# Designing a minibinder for a DUF1016 N-terminal domain-containing protein from Thiotrichaceae

Target sequence: MSDLINTELIQRIREIWESSRQQAIRSVNSAHVCANWLISKQIIQAEQGGEQRAEYGKALIVSISKTLTEEYGSGFSVSALKYMRLFFQTYPLLLTKSHALRDQLDKLNQSEWKTGLLHPHLSWTHYRTLLKVERQTARDFYEIETIRS

Starting binder sequence: MLSEEQKEALKEMREFLKDFIKQLSKLSEIEDYFEENGDEKGAEKLEKLRTKLVKKLNKVFEKYEEFEEKLKNQ

Predicted starting complex, target first:
Amino acid sequence: MSDLINTELIQRIREIWESSRQQAIRSVNSAHVCANWLISKQIIQAEQGGEQRAEYGKALIVSISKTLTEEYGSGFSVSALKYMRLFFQTYPLLLTKSHALRDQLDKLNQSEWKTGLLHPHLSWTHYRTLLKVERQTARDFYEIETIRS
Amino acid sequence: MLSEEQKEALKEMREFLKDFIKQLSKLSEIEDYFEENGDEKGAEKLEKLRTKLVKKLNKVFEKYEEFEEKLKNQ
């Protein structure tokens, strides 16, 4: 009797702990994706507001990389910033500023999600992998199959 | 009309694509690990490998879509 009660209690505690860990991981992943999308948008807007030359865009990314790497370390290499810049170009509607999309992110309703929108199970690593997949239908397939697993 | 052999081949291609996508994601995680530990050369080598693999698989995905279209047109 007491051993069975202890086993059931431990199982309930384990489930609470693991569920809480997964929620925290998904929250960090979503914040990281949102940050990189917003950074991508800022880079694109700065390029559009500045000189209309390709060399301006290269100089901008190199300058950002140098400054942020000195301040924050890894994560802002030229390669990383090029992936971030590509992110907004590939997913221009990922985070709209509408309150409805923000509410969906906070509530996470699976029946309302569709490909090309932010999903809490997709991390920055998933999106970075997708940015080299040129076919939109292949990216959609990846998103759906990753969410289902 | 697709034969049973053709339907089985389509299923196998779909499962191959699902497995490959999982492996690309794992490769990307290893790239992140190298980057986080300061091994930028290792991360760059893995990123180049992943890019080559994605190019090869885009062609396989094209053939998968062609077979899938044939099924929908039956």

All structures and outcomes here are computed predictions, and none has been tested by experiment.

## Around target R128, R135 and K132

Q: Binder D32, in helix 1, hydrogen-bonds to target T125 and forms a salt bridge with target R128. Would the D32->L variant be predicted to bind less well than the baseline, the best design so far?

A: No, it is predicted to bind better, and D32->L enters the baseline. L32 gives up both polar contacts and packs against R128, while binder S28 gains a hydrogen bond to that arginine. Arginine has a long hydrocarbon stem, and covering it may be worth more here than pairing with its charge.

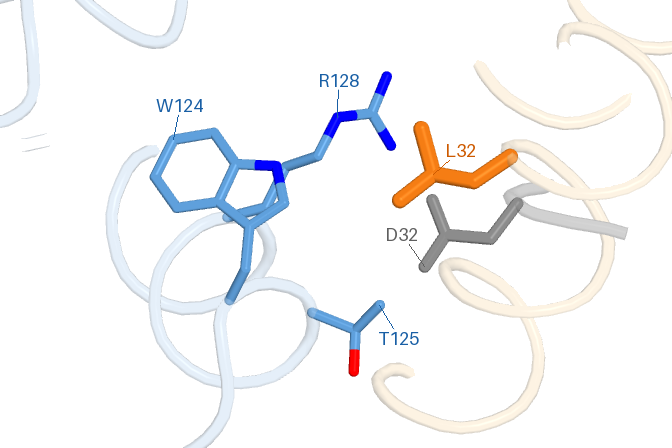
D32->L beside target W124, T125 and R128, with the old side chain gray, the new one orange and target residues blue. In every panel, a dashed line is a polar contact in that particular model; the text goes by what most predictions agree on, which may be fewer bonds.

Q: Binder N58, in helix 2, only grazes target K132, V133 and E134. Does N58->H help or hurt predicted binding?

A: It hurts, so N58 stays. H58 packs against target E134 and R135 and hydrogen-bonds to the R135 backbone, but binder E47 and E35 lose their hydrogen bonds to target Y83 and S77. The larger ring may gain its contacts by shifting the binder away from others.

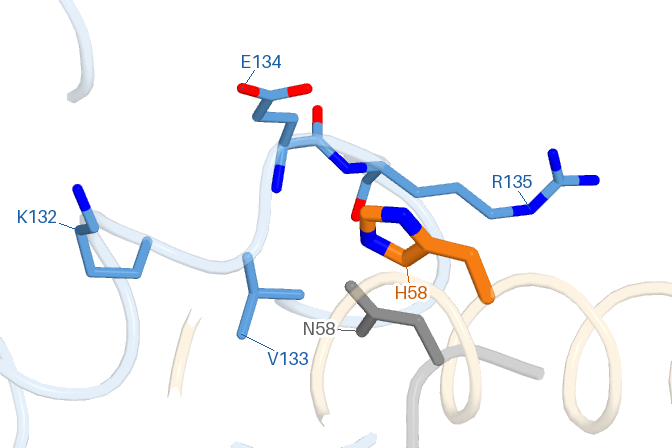
N58->H with target K132, V133, E134 and R135.

Q: Binder E47, in helix 2, hydrogen-bonds to target Y83 and forms a salt bridge with target K132. Is E47->Q bad news for predicted binding?

A: Yes, very bad news, and E47 stays. The variant cannot be placed on the target with confidence, so there are no contacts to interpret. Glutamine keeps the shape of glutamate without its charge, but that alone does not establish the cause.

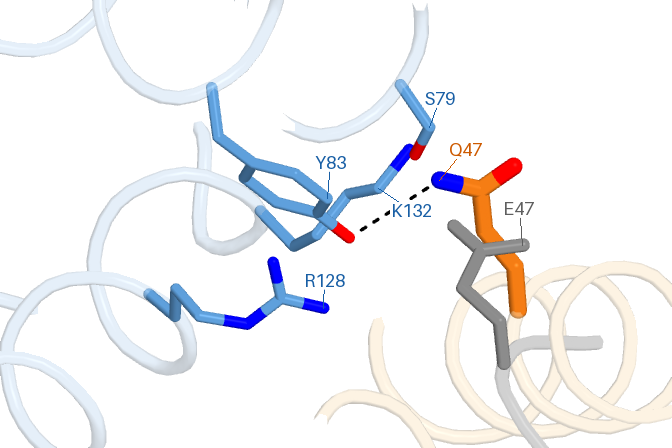
E47->Q with target S79, Y83, R128 and K132.

## Near target F141 and E145

Q: Binder K18, in helix 1, rests against target E145, and binder L57, in helix 2, against target Y142. Would a variant with both K18->R and L57->F be expected to bind less well than the baseline?

A: No, it is expected to bind better, and both edits are carried forward. R18 forms a salt bridge with E145, while F57 only brushes target A138 and F141. Binder I21 picks up packing on F141, and L24 replaces it against target T129. This comparison cannot divide the credit between the edits.

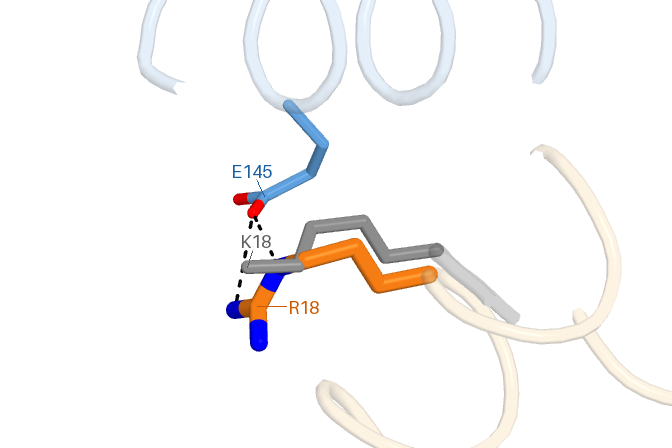
K18->R with target E145.

Q: Binder R18 now pairs with target E145. Does reversing that edit with R18->K, while keeping F57, help or hurt predicted binding?

A: Neither, and the baseline keeps R18. K18 packs against E145, and binder R14 takes over the salt bridge. Since either basic residue serves, the previous gain probably comes from L57->F, although its light contact with the target does not explain why.

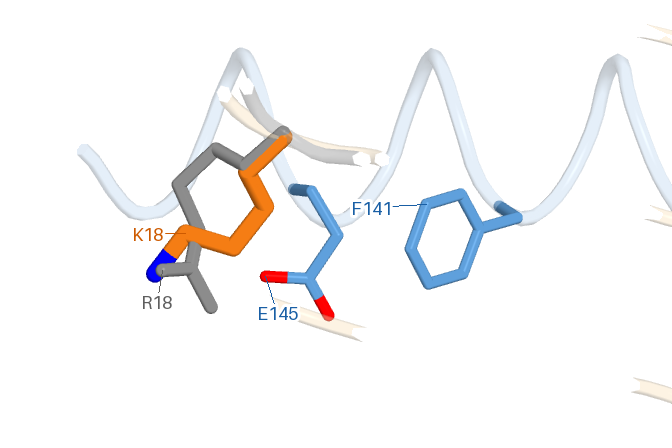
R18->K with target F141 and E145.

Q: Binder Y64, in helix 2, packs against target F141. Is Y64->S bad news for predicted binding?

A: Yes, it is bad news, and Y64 stays. S64 makes no lasting contact with the target. Serine is probably too short to cover the hydrophobic ring of F141, and a new hydrogen bond from binder S25 to target Y142 does not make up for it.

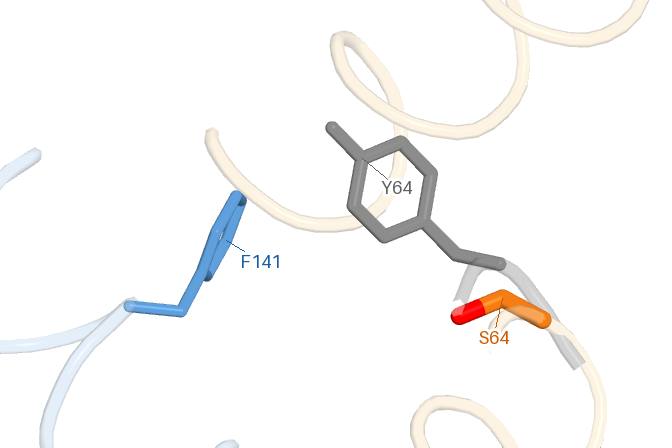
Y64->S with target F141.

## Target S77, Y83 and R135

Q: Binder E35, in helix 1, hydrogen-bonds to target S77. Would the E35->V variant be predicted to bind less well than the baseline?

A: No, about as well, and the baseline is unchanged. V35 merely skims target S74. The bond to S77 seems dispensable, perhaps because water can satisfy these polar groups just as well.

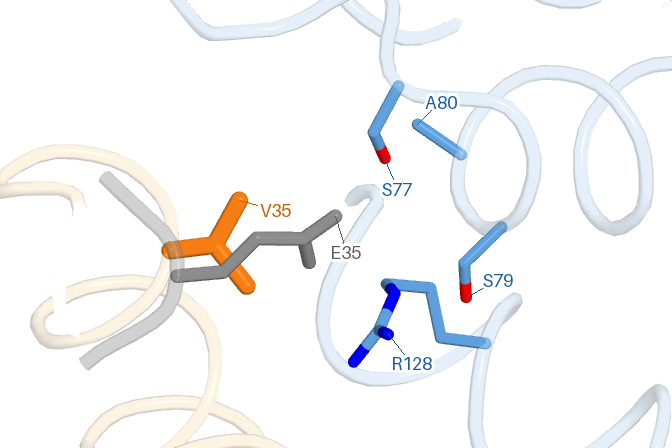
E35->V with target S77, S79, A80 and R128.

Q: In helix 2, binder E47 packs against and hydrogen-bonds to target Y83, while binder E62 packs against target R135 and pairs with its charge. Do E47->R and E62->V together help or hurt predicted binding?

A: They hurt, and neither is kept. R47 makes only glancing contact with target S79 and Y83, and V62 keeps the packing on R135 without the salt bridge. Removing two acids and adding a base probably suits this positively charged surface poorly, but neither edit can be blamed individually.

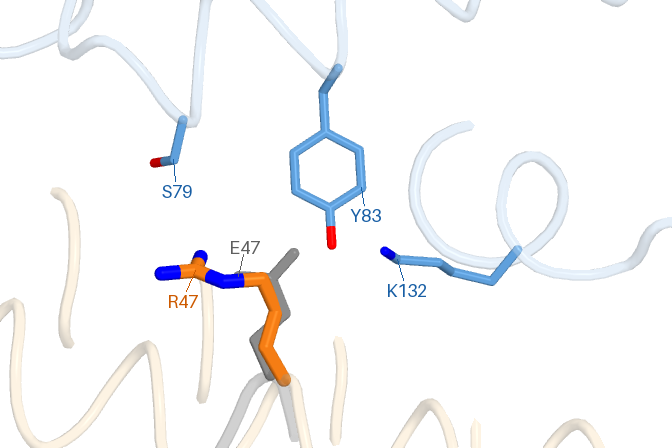
E47->R with target S79, Y83 and K132.

## Helix 1 along target T125, R128 and S74

Q: Binder S28 sits against target T125 and hydrogen-bonds to its backbone. Is S28->L bad news for predicted binding?

A: Yes, it is bad news, so S28 stays. L28 packs against target T125, R128 and T129 but cannot make the side-chain hydrogen bond. Binder L24 and E29 also lose their packing on T129 and T125, which suggests that leucine props the helix away from the target.

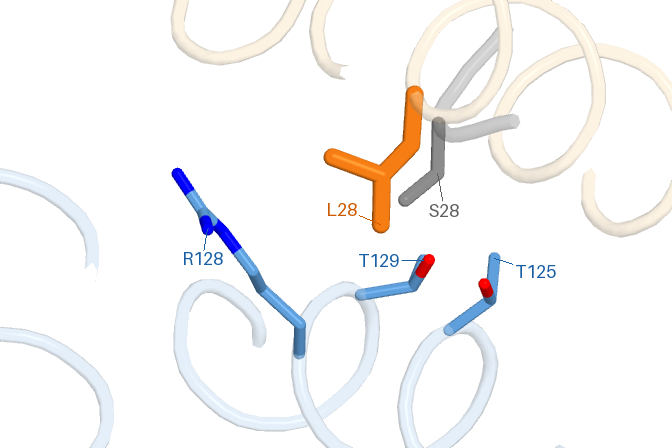
S28->L with target T125, R128 and T129.

Q: Starting again from binder S28 and its bond to the target T125 backbone, would the S28->Y variant be expected to bind less well than the baseline?

A: Yes, far less well, and it is dropped. No reliable bound arrangement emerges. Tyrosine has a hydroxyl, as serine does, but carries it beyond a large ring that probably cannot fit where the helix lies so close to the target.

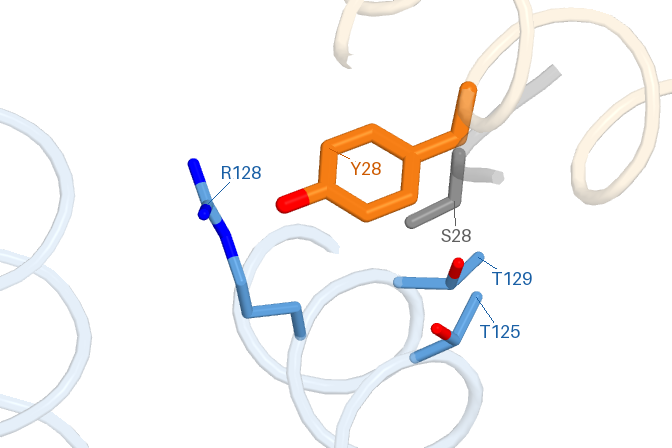
S28->Y with target T125, R128 and T129.

Q: Binder E36 has only slight contact with target S74. Does E36->A help or hurt predicted binding?

A: Neither, and E36 stays. A36 touches S74 just as lightly, so this side chain seems to contribute little. Binder R50 loses a hydrogen bond to the target R128 backbone at no evident cost.

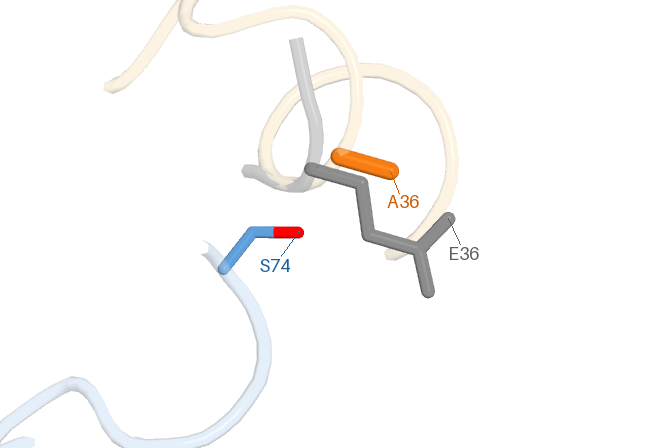
E36->A with target S74.

Q: Binder S28 bonds to the target T125 backbone, and binder E36 grazes target S74. Is combining S28->N with E36->L bad news for predicted binding?

A: Yes, it is bad news, and both are dropped. N28 keeps the backbone bond and adds hydrogen bonds to target R128 and T129, while L36 hardly reaches target S74 and G75. Binder L24 loses its packing on T129. Crowding by asparagine would agree with the leucine and tyrosine results, but the paired edits leave the cause open.

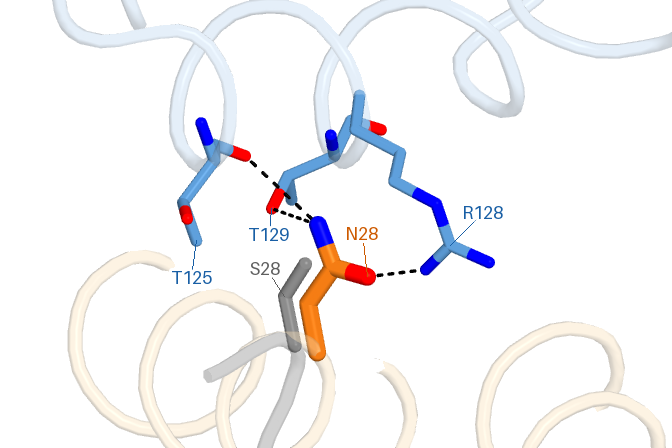
S28->N with target T125, R128 and T129.

Q: Binder E31 forms a salt bridge with target R128. Would the E31->K variant be predicted to bind less well than the baseline?

A: Yes, far less well, so E31 stays. K31 puts a positive charge beside R128, which binder R50 also lies near. Turning attraction into repulsion is the likely cause, and a new salt bridge from binder E35 to R128 does not rescue the variant.

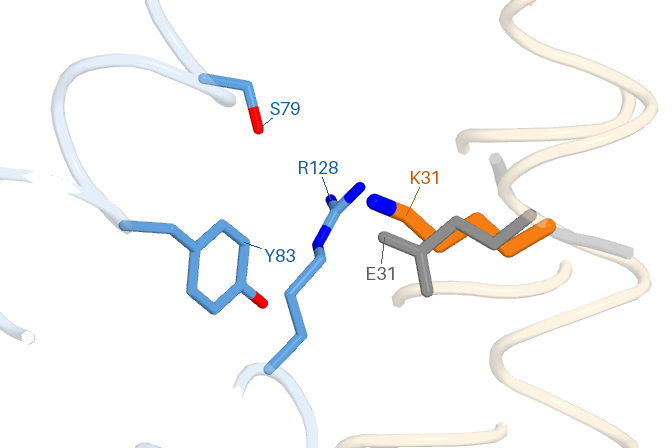
E31->K with target S79, Y83 and R128.

Q: Binder E29 packs against target T125. Does E29->L help or hurt predicted binding?

A: Neither, and the baseline keeps E29. L29 has little contact with T125. Binder S28 loses its hold on that threonine while binder S25 gains a hydrogen bond to target Y142, so small losses and gains may cancel.

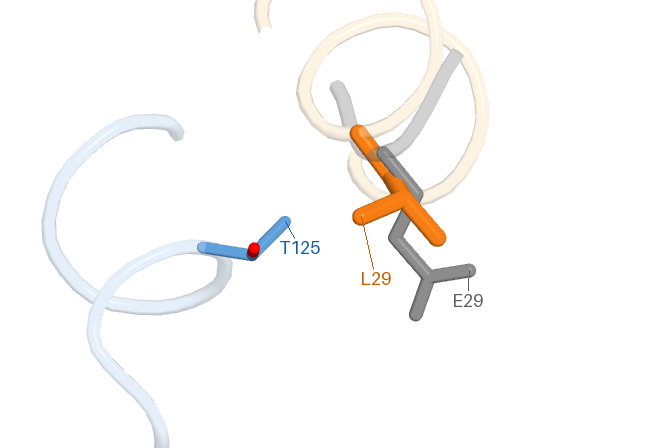
E29->L with target T125.

## Helix 2 against target Y83 and T137

Q: Binder E47 leans on target Y83 and hydrogen-bonds to it. Is E47->Y bad news for predicted binding?

A: Yes, very bad news, and E47 stays. Y47 packs against and hydrogen-bonds to target K132 instead. Binder E31 takes up a bond to Y83, while binder L24 and S28 lose packing on target T129 and T125. The rigid ring may be unsettling the fit of both helices.

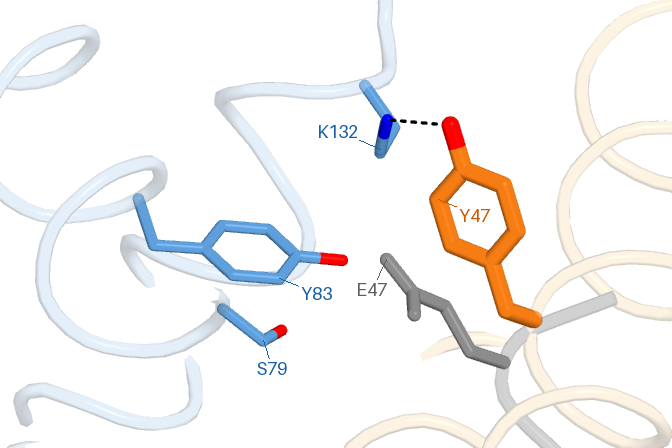
E47->Y with target S79, Y83 and K132.

Q: Binder E65 forms a salt bridge with target R135 and a hydrogen bond with target T137. Would the E65->D variant be expected to bind less well than the baseline?

A: No, about as well, and E65 stays. Aspartate is one carbon shorter and keeps no consistent contact, and binder F61 also loses its packing on R135. These contacts appear to add little, perhaps because binder E62 is also available to pair with R135.

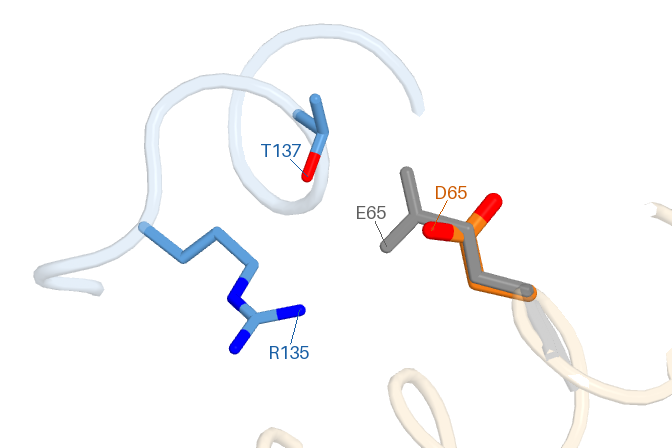
E65->D with target R135 and T137.

## The target surface from S77 to Y142

Q: Binder E35 hydrogen-bonds to target S77. Does E35->R help or hurt predicted binding?

A: It hurts badly, and the edit is dropped. R35 brings its positive charge close to target R128. Since neutral valine is tolerated here, repulsion is a likelier explanation than the lost hydrogen bond, much as with E31->K.

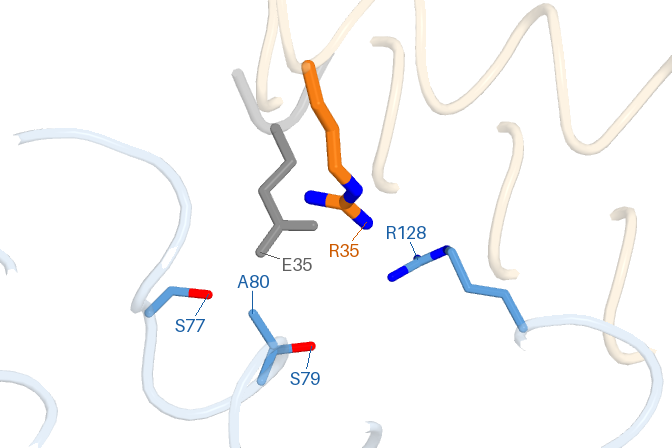
E35->R with target S77, S79, A80 and R128.

Q: Binder S28 touches target T125 and bonds to its backbone. Is S28->T bad news for predicted binding?

A: No, it is good news, and S28->T joins the baseline. T28 packs against target T125 and R128 and hydrogen-bonds to target T129. Binder L32 gains packing on target W124 and T125, and binder S25 bonds to target Y142, though L24, E29 and E35 each lose a contact. Threonine keeps a hydroxyl near the backbone and adds just one methyl group, which plausibly fills a space too tight for the larger residues tried.

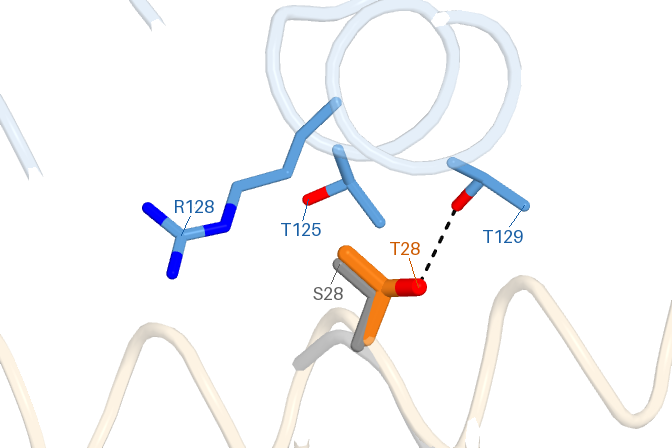
S28->T with target T125, R128 and T129.

Q: Binder S25, in helix 1, hydrogen-bonds to target Y142, and binder E47 packs against and bonds to target Y83. Would a variant with S25->F and E47->M be predicted to bind less well than the baseline?

A: No, about as well, and neither edit is kept. F25 packs against target T125 and H126, M47 packs against target K132, and binder T51 gains a hydrogen bond to K132. New packing may offset the lost polar contacts, or one edit may mask the other. Either way, an acid at position 47 is not required in every setting.

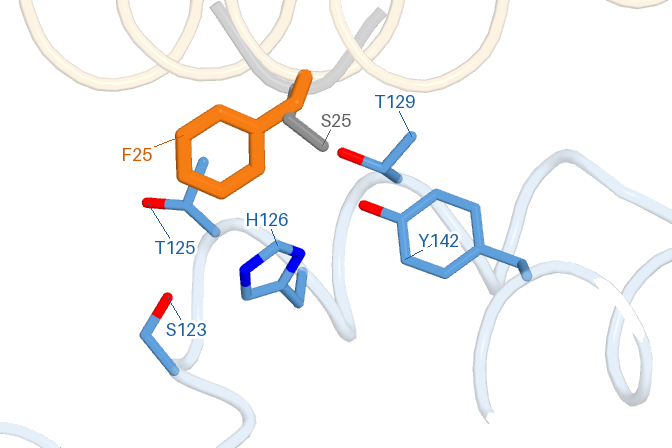
S25->F with target S123, T125, H126, T129 and Y142.

## What this target wants from a binder

The best design carries K18->R, S28->T, D32->L and L57->F. It is predicted to bind far better than the starting design, with a confidently modelled interface.

Final binder sequence: MLSEEQKEALKEMREFLRDFIKQLSKLTEIELYFEENGDEKGAEKLEKLRTKLVKKFNKVFEKYEEFEEKLKNQ

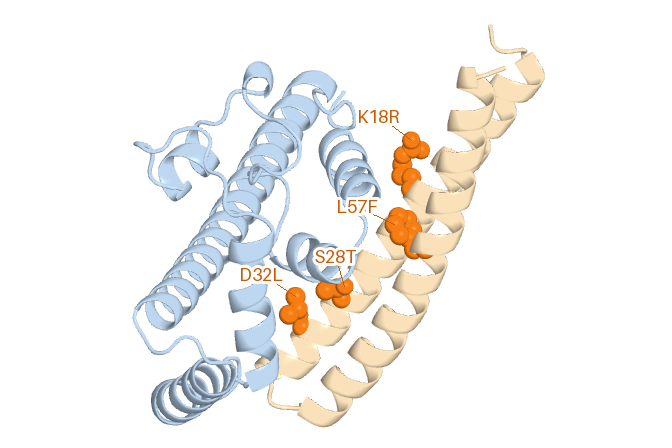
The final complex, with the target pale blue, the binder pale orange and side chains that differ from the start as orange spheres.

The predictions favor hydrophobic cover for target F141, supplied by binder L17, I21 and F61, with V54 packing on target K132 and V133. They prefer tyrosine to serine at binder position 64, and probably phenylalanine to leucine at 57. Arginine and lysine serve about equally at 18, opposite target E145.

Around target R128, they favor a small hydroxyl-bearing residue at binder position 28, ideally threonine, along with leucine at 32 and glutamate at 31. Glutamate is also the safest choice at 47, against target Y83: glutamine and tyrosine fare far worse, and methionine holds level only in a variant that also carries F25. Binder positions 29, 36 and 65 tolerate the single edits tried, and 35 accepts valine.

Above all, the predictions argue against positive charge at binder positions 31 and 35 and against bulk at 28. They also disfavor histidine at 58, where extra contacts come with weaker modelled binding.